The starting design was a 67-residue helical minibinder set against an FAD-binding FR-type domain-containing protein from Nitrospirota, with its second helix supplying most of the contacts. All structures and binding outcomes described here were computed, not measured.

Target: MAVAKTARVVGTAKMGPDTLLLDLVAAEPLGFVGGQYLILDSRIVLPSGKAIKRAYSLITSDAEQVRFQLAVKRIPDGPGSAFIHGLEAGMDISFSGPWGKFLPPEGASGSTLILATDTGITAALGFMHAIRFAPLLPETVLIWLRASPDYFLPEEFVRERIPADCGEVKIEVIPGIGHPERVLHARAILRQMMARGGLAQVFIAGDGAVNQALLDDLVVAGLPVSNDNVESFFNMPKKSA

Starting design: MVTVEELKEQVEDFLYEEYNNPSTRRKMYLALADVADAKSKEEVLSYLEEFLEQFDKDLDEFYNYLQ

Folding the sequences together gives this model.
Amino acid sequence: MAVAKTARVVGTAKMGPDTLLLDLVAAEPLGFVGGQYLILDSRIVLPSGKAIKRAYSLITSDAEQVRFQLAVKRIPDGPGSAFIHGLEAGMDISFSGPWGKFLPPEGASGSTLILATDTGITAALGFMHAIRFAPLLPETVLIWLRASPDYFLPEEFVRERIPADCGEVKIEVIPGIGHPERVLHARAILRQMMARGGLAQVFIAGDGAVNQALLDDLVVAGLPVSNDNVESFFNMPKKSA
Amino acid sequence: MVTVEELKEQVEDFLYEEYNNPSTRRKMYLALADVADAKSKEEVLSYLEEFLEQFDKDLDEFYNYLQ
Repeated sequence: MAVAKTARVVGTAKMGPDTLLLDLVAAEPLGFVGGQYLILDSRIVLPSGKAIKRAYSLITSDAEQVRFQLAVKRIPDGPGSAFIHGLEAGMDISFSGPWGKFLPPEGASGSTLILATDTGITAALGFMHAIRFAPLLPETVLIWLRASPDYFLPEEFVRERIPADCGEVKIEVIPGIGHPERVLHARAILRQMMARGGLAQVFIAGDGAVNQALLDDLVVAGLPVSNDNVESFFNMPKKSA
Repeated sequence: MVTVEELKEQVEDFLYEEYNNPSTRRKMYLALADVADAKSKEEVLSYLEEFLEQFDKDLDEFYNYLQ
């Protein structure tokens, strides 16, 4: 077995019907920047011989490299998610990472929009708690769009975890994942924010179909677009020939 | 004829070159973790094929990259 990184579960909390919050202590400092994620190895081996693995964004500050939290949503047909939801204090997890390019740029300035859909809120929380992002918080708007009022993490938990310096927070329900009007609702919200004027940059995490449509709108508007502005968690558009 | 480790490197280069973008990156890293665990060339290619199928692609994309 390749050398795997490990962490000890030191606490758990249920955050609604399908979400578990894990408190973890890494065996070694993680070395992450807020916005990055870990890939947990469930050690559940499929008939193909492949172990089931899941990616989870770090939701706590990169000022702390040993103690951290992950929020885990149950996926109905996912035995790896069911295993991870069974974790209790005293158990160990194996993982790789940190991974990901969704990172606050160094030296950025100006009005910033962070728009997260559904579980993408976890990348947004980690991103906003990055040491290098702190100067941007007073001019930052966070928008969290979710499939239902009780989706994933409780609204009050998220509001308490958003840095106090964040300039504006909007949490709204939009049509559910896969709904034909969902992308239109998300685009309308982005366009309202762009119409205010003065945005220097936009960061987007979550639903891949929403992300693609919003990236298209950013290009049309002439706002900066890079591979580091977007993190798609699920519902990725298919690549065309 | 390549070794298993050489094939893994070719797959890694392919994935980083073609799938390291916002719409694919998170799934790419999961695929890289699976490929790293593979014990045979057959497993490497099977795991790559499963990844490519998520994007309506097949192994021909990889073989064309190698040419």

Along that helix, binder R26 lay against target Y37, A55 and F233, Y29 against target W99, and L30 against target I39, K53 and R54. Binder D34, D37 and E50 formed salt bridges with the target's lysines K50 and K53, while the loop at binder P22 met target N227, V230 and S232. Each trial edited the best design so far, termed the parent sequence, and was compared with it.

Trial 1 made R25->K and L30->G, which, if tested, would be expected to fall far behind the parent sequence. The variant could not be placed reliably on the target. R25 had hydrogen-bonded to the backbone of target N227, and L30 had covered target I39. Glycine removes that cover and tends to weaken helices, a plausible but unisolated cause.

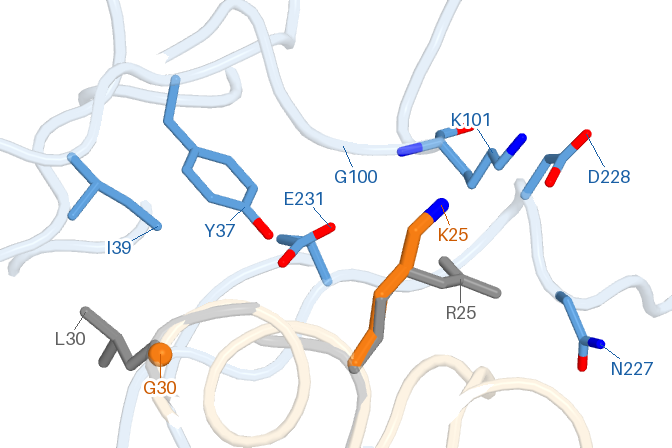
R25->K and L30->G overlaid on the parent pose near target I39, K101 and N227, with old side chains gray, new ones orange and target residues blue. The close-ups each come from a single predicted structure, whose polar contacts are dashed; only those that persist from model to model count as bonds in the text.

In trial 2, N21->W with D37->K was computed to be strongly negative for binding. No dependable pose emerged. N21 had only grazed target N227, whereas D37 had paired with target K53. Lysine at position 37 would replace that attraction with repulsion, although the bulky tryptophan may also have interfered.

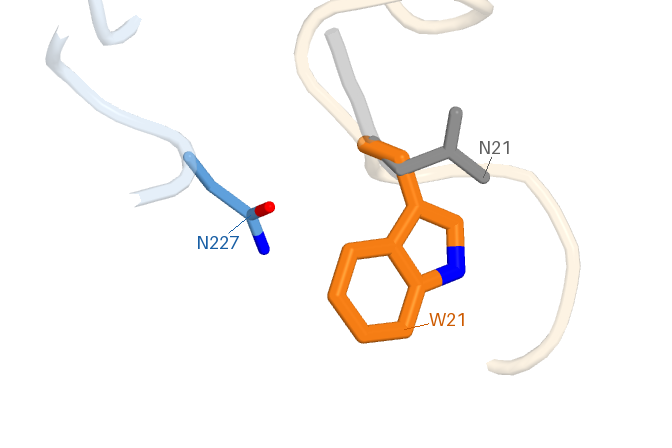
N21->W overlaid on the parent pose beside target N227.

As a result of E18->R and D37->E in trial 3, predicted affinity fell. The binding mode was again uncertain, so the fate of E18's backbone hydrogen bond to target K239 and of D37's salt bridge was unknown. Glutamate preserved the charge at position 37, leaving its extra length or the charge reversal at position 18 as possible causes.

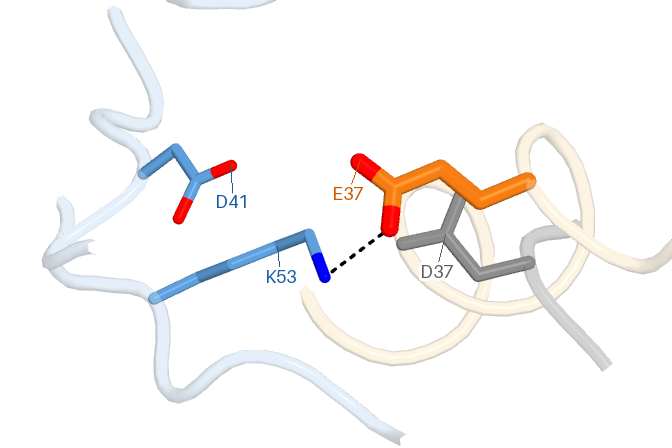
D37->E with target D41 and K53.

For S23->V with Q54->E in trial 4, the prediction in a word was neutral. Both original residues had been marginal to the interface. V23 now rested against target P237, the backbone of E54 hydrogen-bonded to target K238, and binder E18 gained a salt bridge to target K239. These additions near the end of the target chain brought no evident benefit and were not kept.

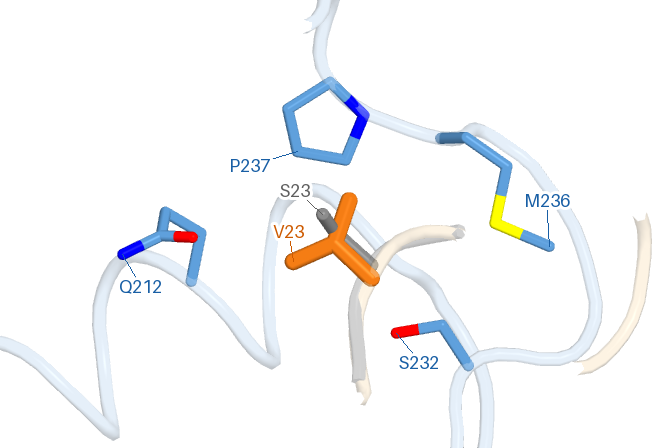
S23->V with target Q212, S232, M236 and P237.

When L30->I and A36->S were modeled in trial 5, the complex was stabilized. I30 retained the leucine's contact with target I39 but not those with K53 and R54, and S36 brushed target M1, where alanine had made no lasting contact. Binder D34 lost its salt bridge to target K50. The contacts did not readily explain the gain, but both edits entered the parent sequence.

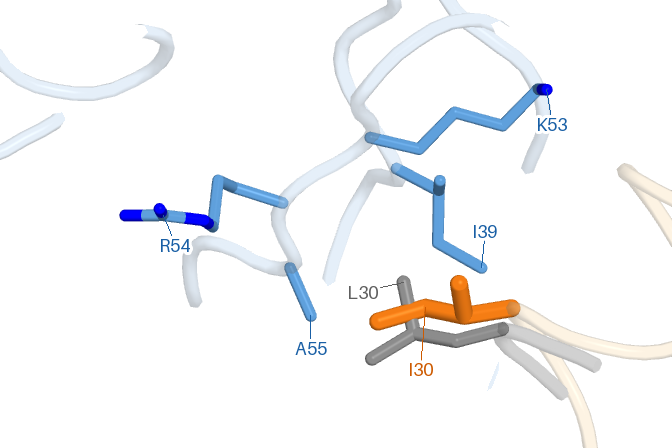
L30->I with target I39, K53, R54 and A55.

Introducing Y29->H and Y47->W in trial 6 was predicted to raise binding greatly. H29 stayed against target W99 and added a hydrogen bond to target Y37. Where tyrosine had touched only target K50, W47 spread over G49 and K50 and hydrogen-bonded to the backbone of target S48. Elsewhere, binder E12 engaged target M1 and R25 paired with target D228. Both new rings combine a flat face with a hydrogen-bonding nitrogen, which may have improved the seating of the whole binder. Both edits were carried forward.

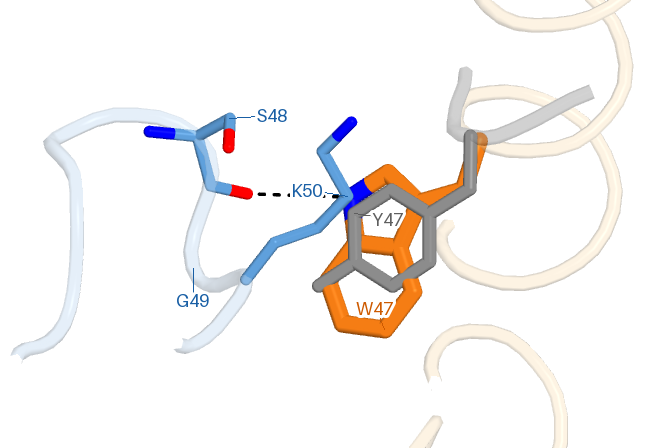
Y47->W with target S48, G49 and K50.

Trial 7 made H29->F and W47->Y, a pair expected to trail far behind the parent sequence if tested. F29 still met target W99 but could not hydrogen-bond to target Y37. Y47 lay against target K50 and bonded to the backbone of that loop, yet no longer covered G49. Binder E12 and S36 lost their hydrogen bonds to target M1 and A2. The result was consistent with a need for histidine's polar ring, though position 47 also changed.

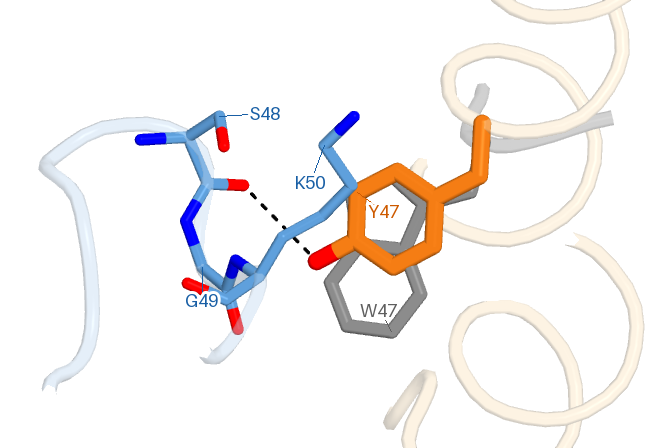
W47->Y with target S48, G49 and K50.

In trial 8, the computed effect of E12->M with S23->A was negative for binding. M12 gave up the glutamate's hold on target M1, including a backbone hydrogen bond that a methionine side chain is poorly suited to make. A23 only skimmed target M236, against which serine had rested. Binder R25 also lost its salt bridge to target D228, suggesting loosening on both sides of the site.

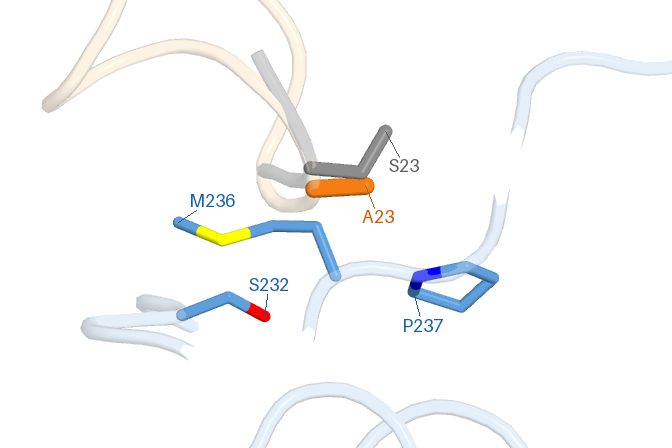
S23->A with target S232, M236 and P237.

With H29->V and D34->W in trial 9, modeled affinity dropped sharply. V29 touched target I39 and W99 but lacked the hydrogen bond to Y37. W34 lay against target K50 and K53 and bonded to the backbone of A51, at the cost of the aspartate's salt bridge to K53. The added nonpolar contact apparently did not compensate for the polar pairings.

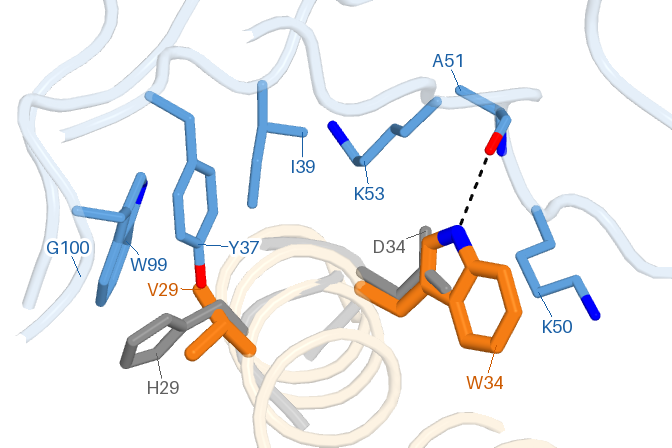
H29->V and D34->W with target Y37, I39, K50, A51, K53 and W99.

The predicted verdict on K8->I with D56->Y in trial 10 was much worse. K8 had leaned on target M1 and D56 had only grazed target K238, but the variant had no trustworthy pose. Such modest contacts did not explain so large a loss. Replacing charged residues with more hydrophobic ones may have disturbed the binder itself.

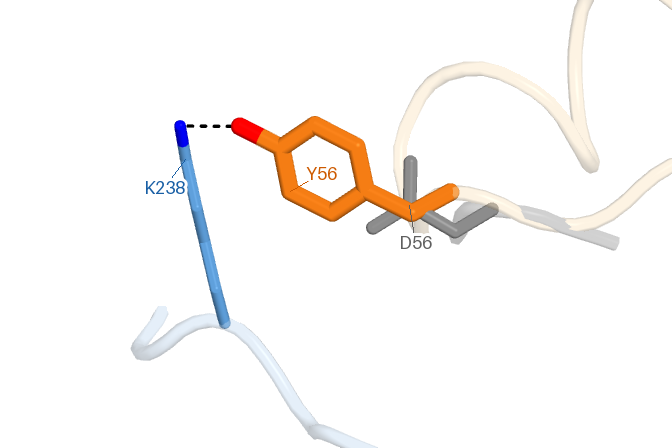
D56->Y beside target K238.

When K8->R and S36->N were modeled in trial 11, the complex was strongly destabilized. R8 no longer held target M1. S36 had come to sit against target M1 and A2, hydrogen-bonded to the A2 backbone, whereas N36 kept only a faint contact with M1. Binder E12 also released M1. This corner seemed sensitive even to chemically similar, slightly larger side chains.

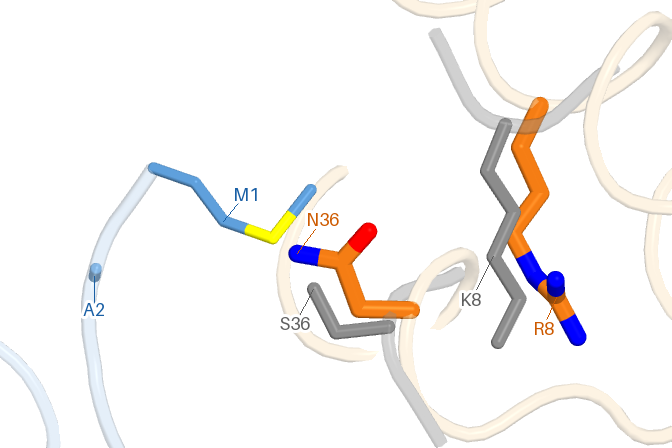
S36->N and K8->R with target M1 and A2.

Introducing R26->G and L32->R in trial 12 was predicted to lower binding severely. The model gave no reliable arrangement of the complex. Glycine removed the long side chain that had lain against target Y37 and F233, while arginine put a charge where L32 had lightly met the nonpolar target residues M1 and W99. Either change could have disrupted the main binding helix.

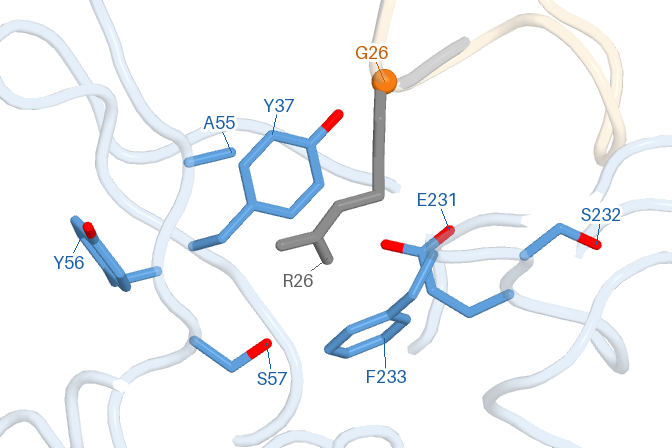
R26->G overlaid on the parent pose among target Y37, A55, S57, E231 and F233.

Trial 13 combined S36->K with W47->Y, which would be expected to finish behind the parent sequence in a test. K36 lost the serine's contacts with target M1 and A2 and merely brushed W99. Y47 retained target K50 but neither the G49 contact nor the hydrogen bond to S48. Tyrosine thus covered less of this loop than tryptophan, as in trial 7, although neither trial changed position 47 alone.

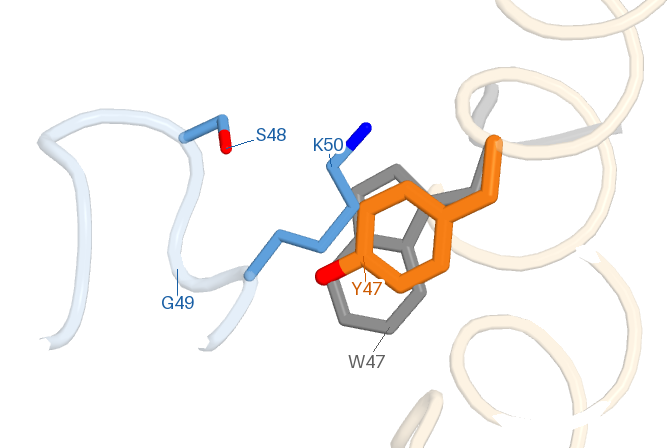
W47->Y beside the target loop of S48, G49 and K50.

In trial 14, N20->D with A33->F was computed to be positive for binding. N20 had made no persistent contact, but D20 formed a salt bridge with target K101. Alanine had reached only target K53, whereas F33 met target A2, I39, D41, K53, F95 and S96. The ring appeared to fill vacant space over the target's strands while the aspartate added a complementary charge. Both edits were retained, with their separate shares unresolved.

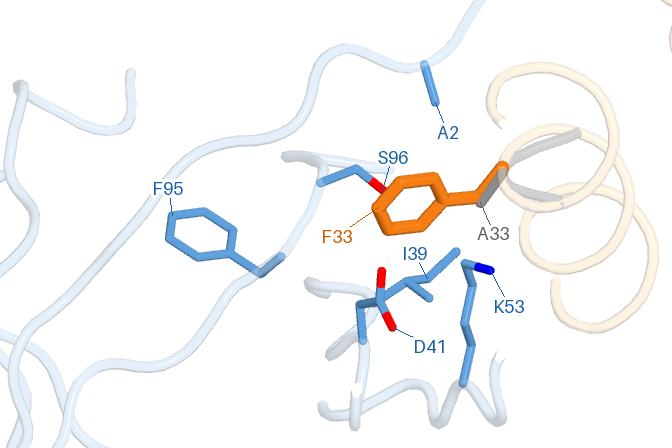
A33->F with target A2, I39, D41, K53, F95 and S96.

As a result of L32->I and F55->Y in trial 15, predicted affinity rose. I32 kept the leucine's contact with target W99 but not with M1, and neither aromatic residue at position 55 engaged the target consistently. Binder P22 and R26 lost hydrogen bonds to the target backbone. The contacts therefore did not account for the gain, which may have reflected packing within the binder. Both edits joined the parent sequence.

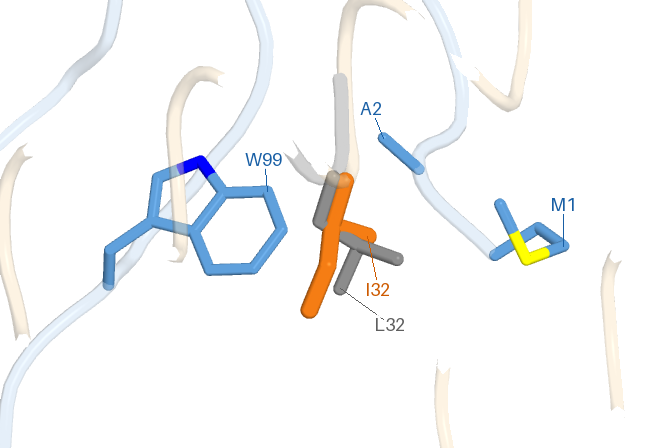
L32->I with target M1, A2 and W99.

In brief, the prediction for F33->L with V35->M in trial 16 was far worse. L33 kept target I39, K53 and S96 and reached W99, but lost A2, D41 and F95. Position 35 made no stable contact before or after, and binder K8 and E12 lost interactions with target M1. Leucine probably filled the site less completely than phenylalanine, though an indirect effect of methionine could not be excluded.

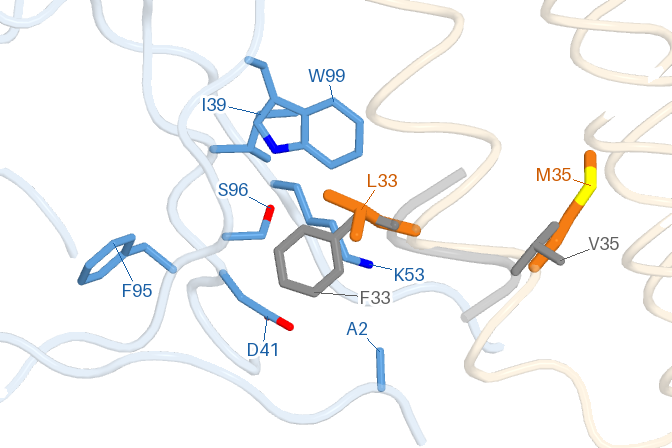
F33->L and V35->M with target A2, I39, D41, K53, F95, S96 and W99.

Modeling S23->E and S36->K in trial 17 markedly destabilized the complex. E23 rested against target M236 as serine had, but K36 abandoned target M1 and A2, including the backbone hydrogen bond. Binder R25 lost its pairing with target D228, and I32 left target W99. Together with trials 11 and 13, this suggested that position 36 suited a small hydroxyl better than a longer polar side chain.

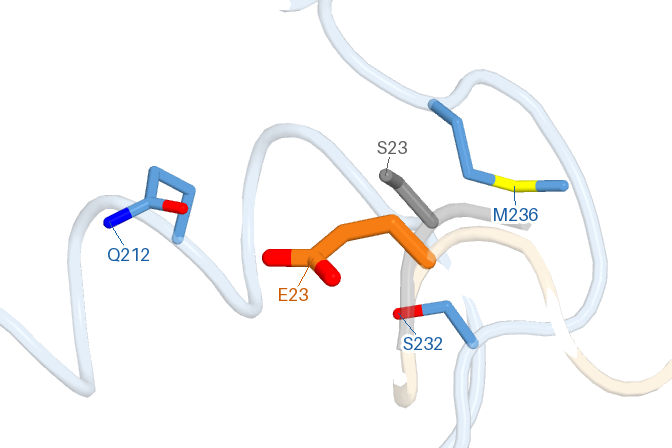
S23->E with target Q212, S232 and M236.

Introducing P22->A and I32->M in trial 18 was predicted to lower binding. A22 preserved the proline's contacts with target N227 and V230 and added a backbone hydrogen bond to N227. M32 lost the isoleucine's contact with target W99 and only grazed M1 and A2. That loss, or greater loop flexibility without proline, may have outweighed the new bond.

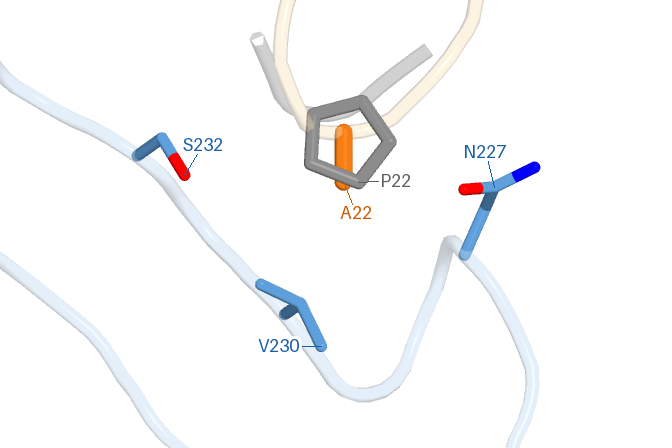
P22->A with target N227, V230 and S232.

The best design overall came from trial 15 and carried N20->D, Y29->H, L30->I, L32->I, A33->F, A36->S, Y47->W and F55->Y. It was predicted to bind far better than the starting design, with a confidently modeled interface.

Final design: MVTVEELKEQVEDFLYEEYDNPSTRRKMHIAIFDVSDAKSKEEVLSWLEEFLEQYDKDLDEFYNYLQ

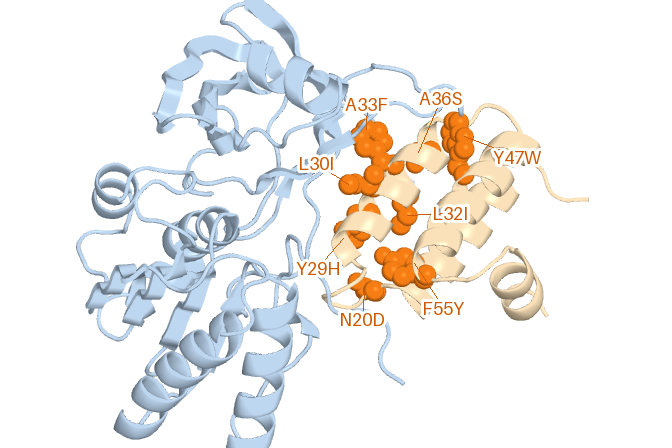
The whole final complex, with the target pale blue, the binder pale orange and side chains that differ from the start shown as orange spheres.

The predictions favored a binder whose second helix carried the interface, although paired edits left each position's contribution an inference. At its center, they favored a large aromatic ring at position 33 over target I39 and F95, branched nonpolar residues at 30 and 32 against target I39 and W99, and histidine at 29 to touch target W99 while hydrogen-bonding to Y37. At the edges, they favored tryptophan at 47 on the target's S48 to K50 loop, proline at 22 against target N227 and V230, and serine at 36, with K8 and E12, holding the start of the target chain.

Complementary charges surrounded this core in the favored design. Binder D20 paired with target K101, D34 and D37 with target K53, and E50 with target K50, while binder R25 and R26 paired with target D228 and E231. The predictions disfavored variants that put glycine in the binding helix, gave up the acids facing target K53, removed the hydrogen-bonding ring at 29, shrank the rings at 33 or 47, or placed a longer side chain at 36. Extra contacts with target P237 to K239 offered no predicted advantage.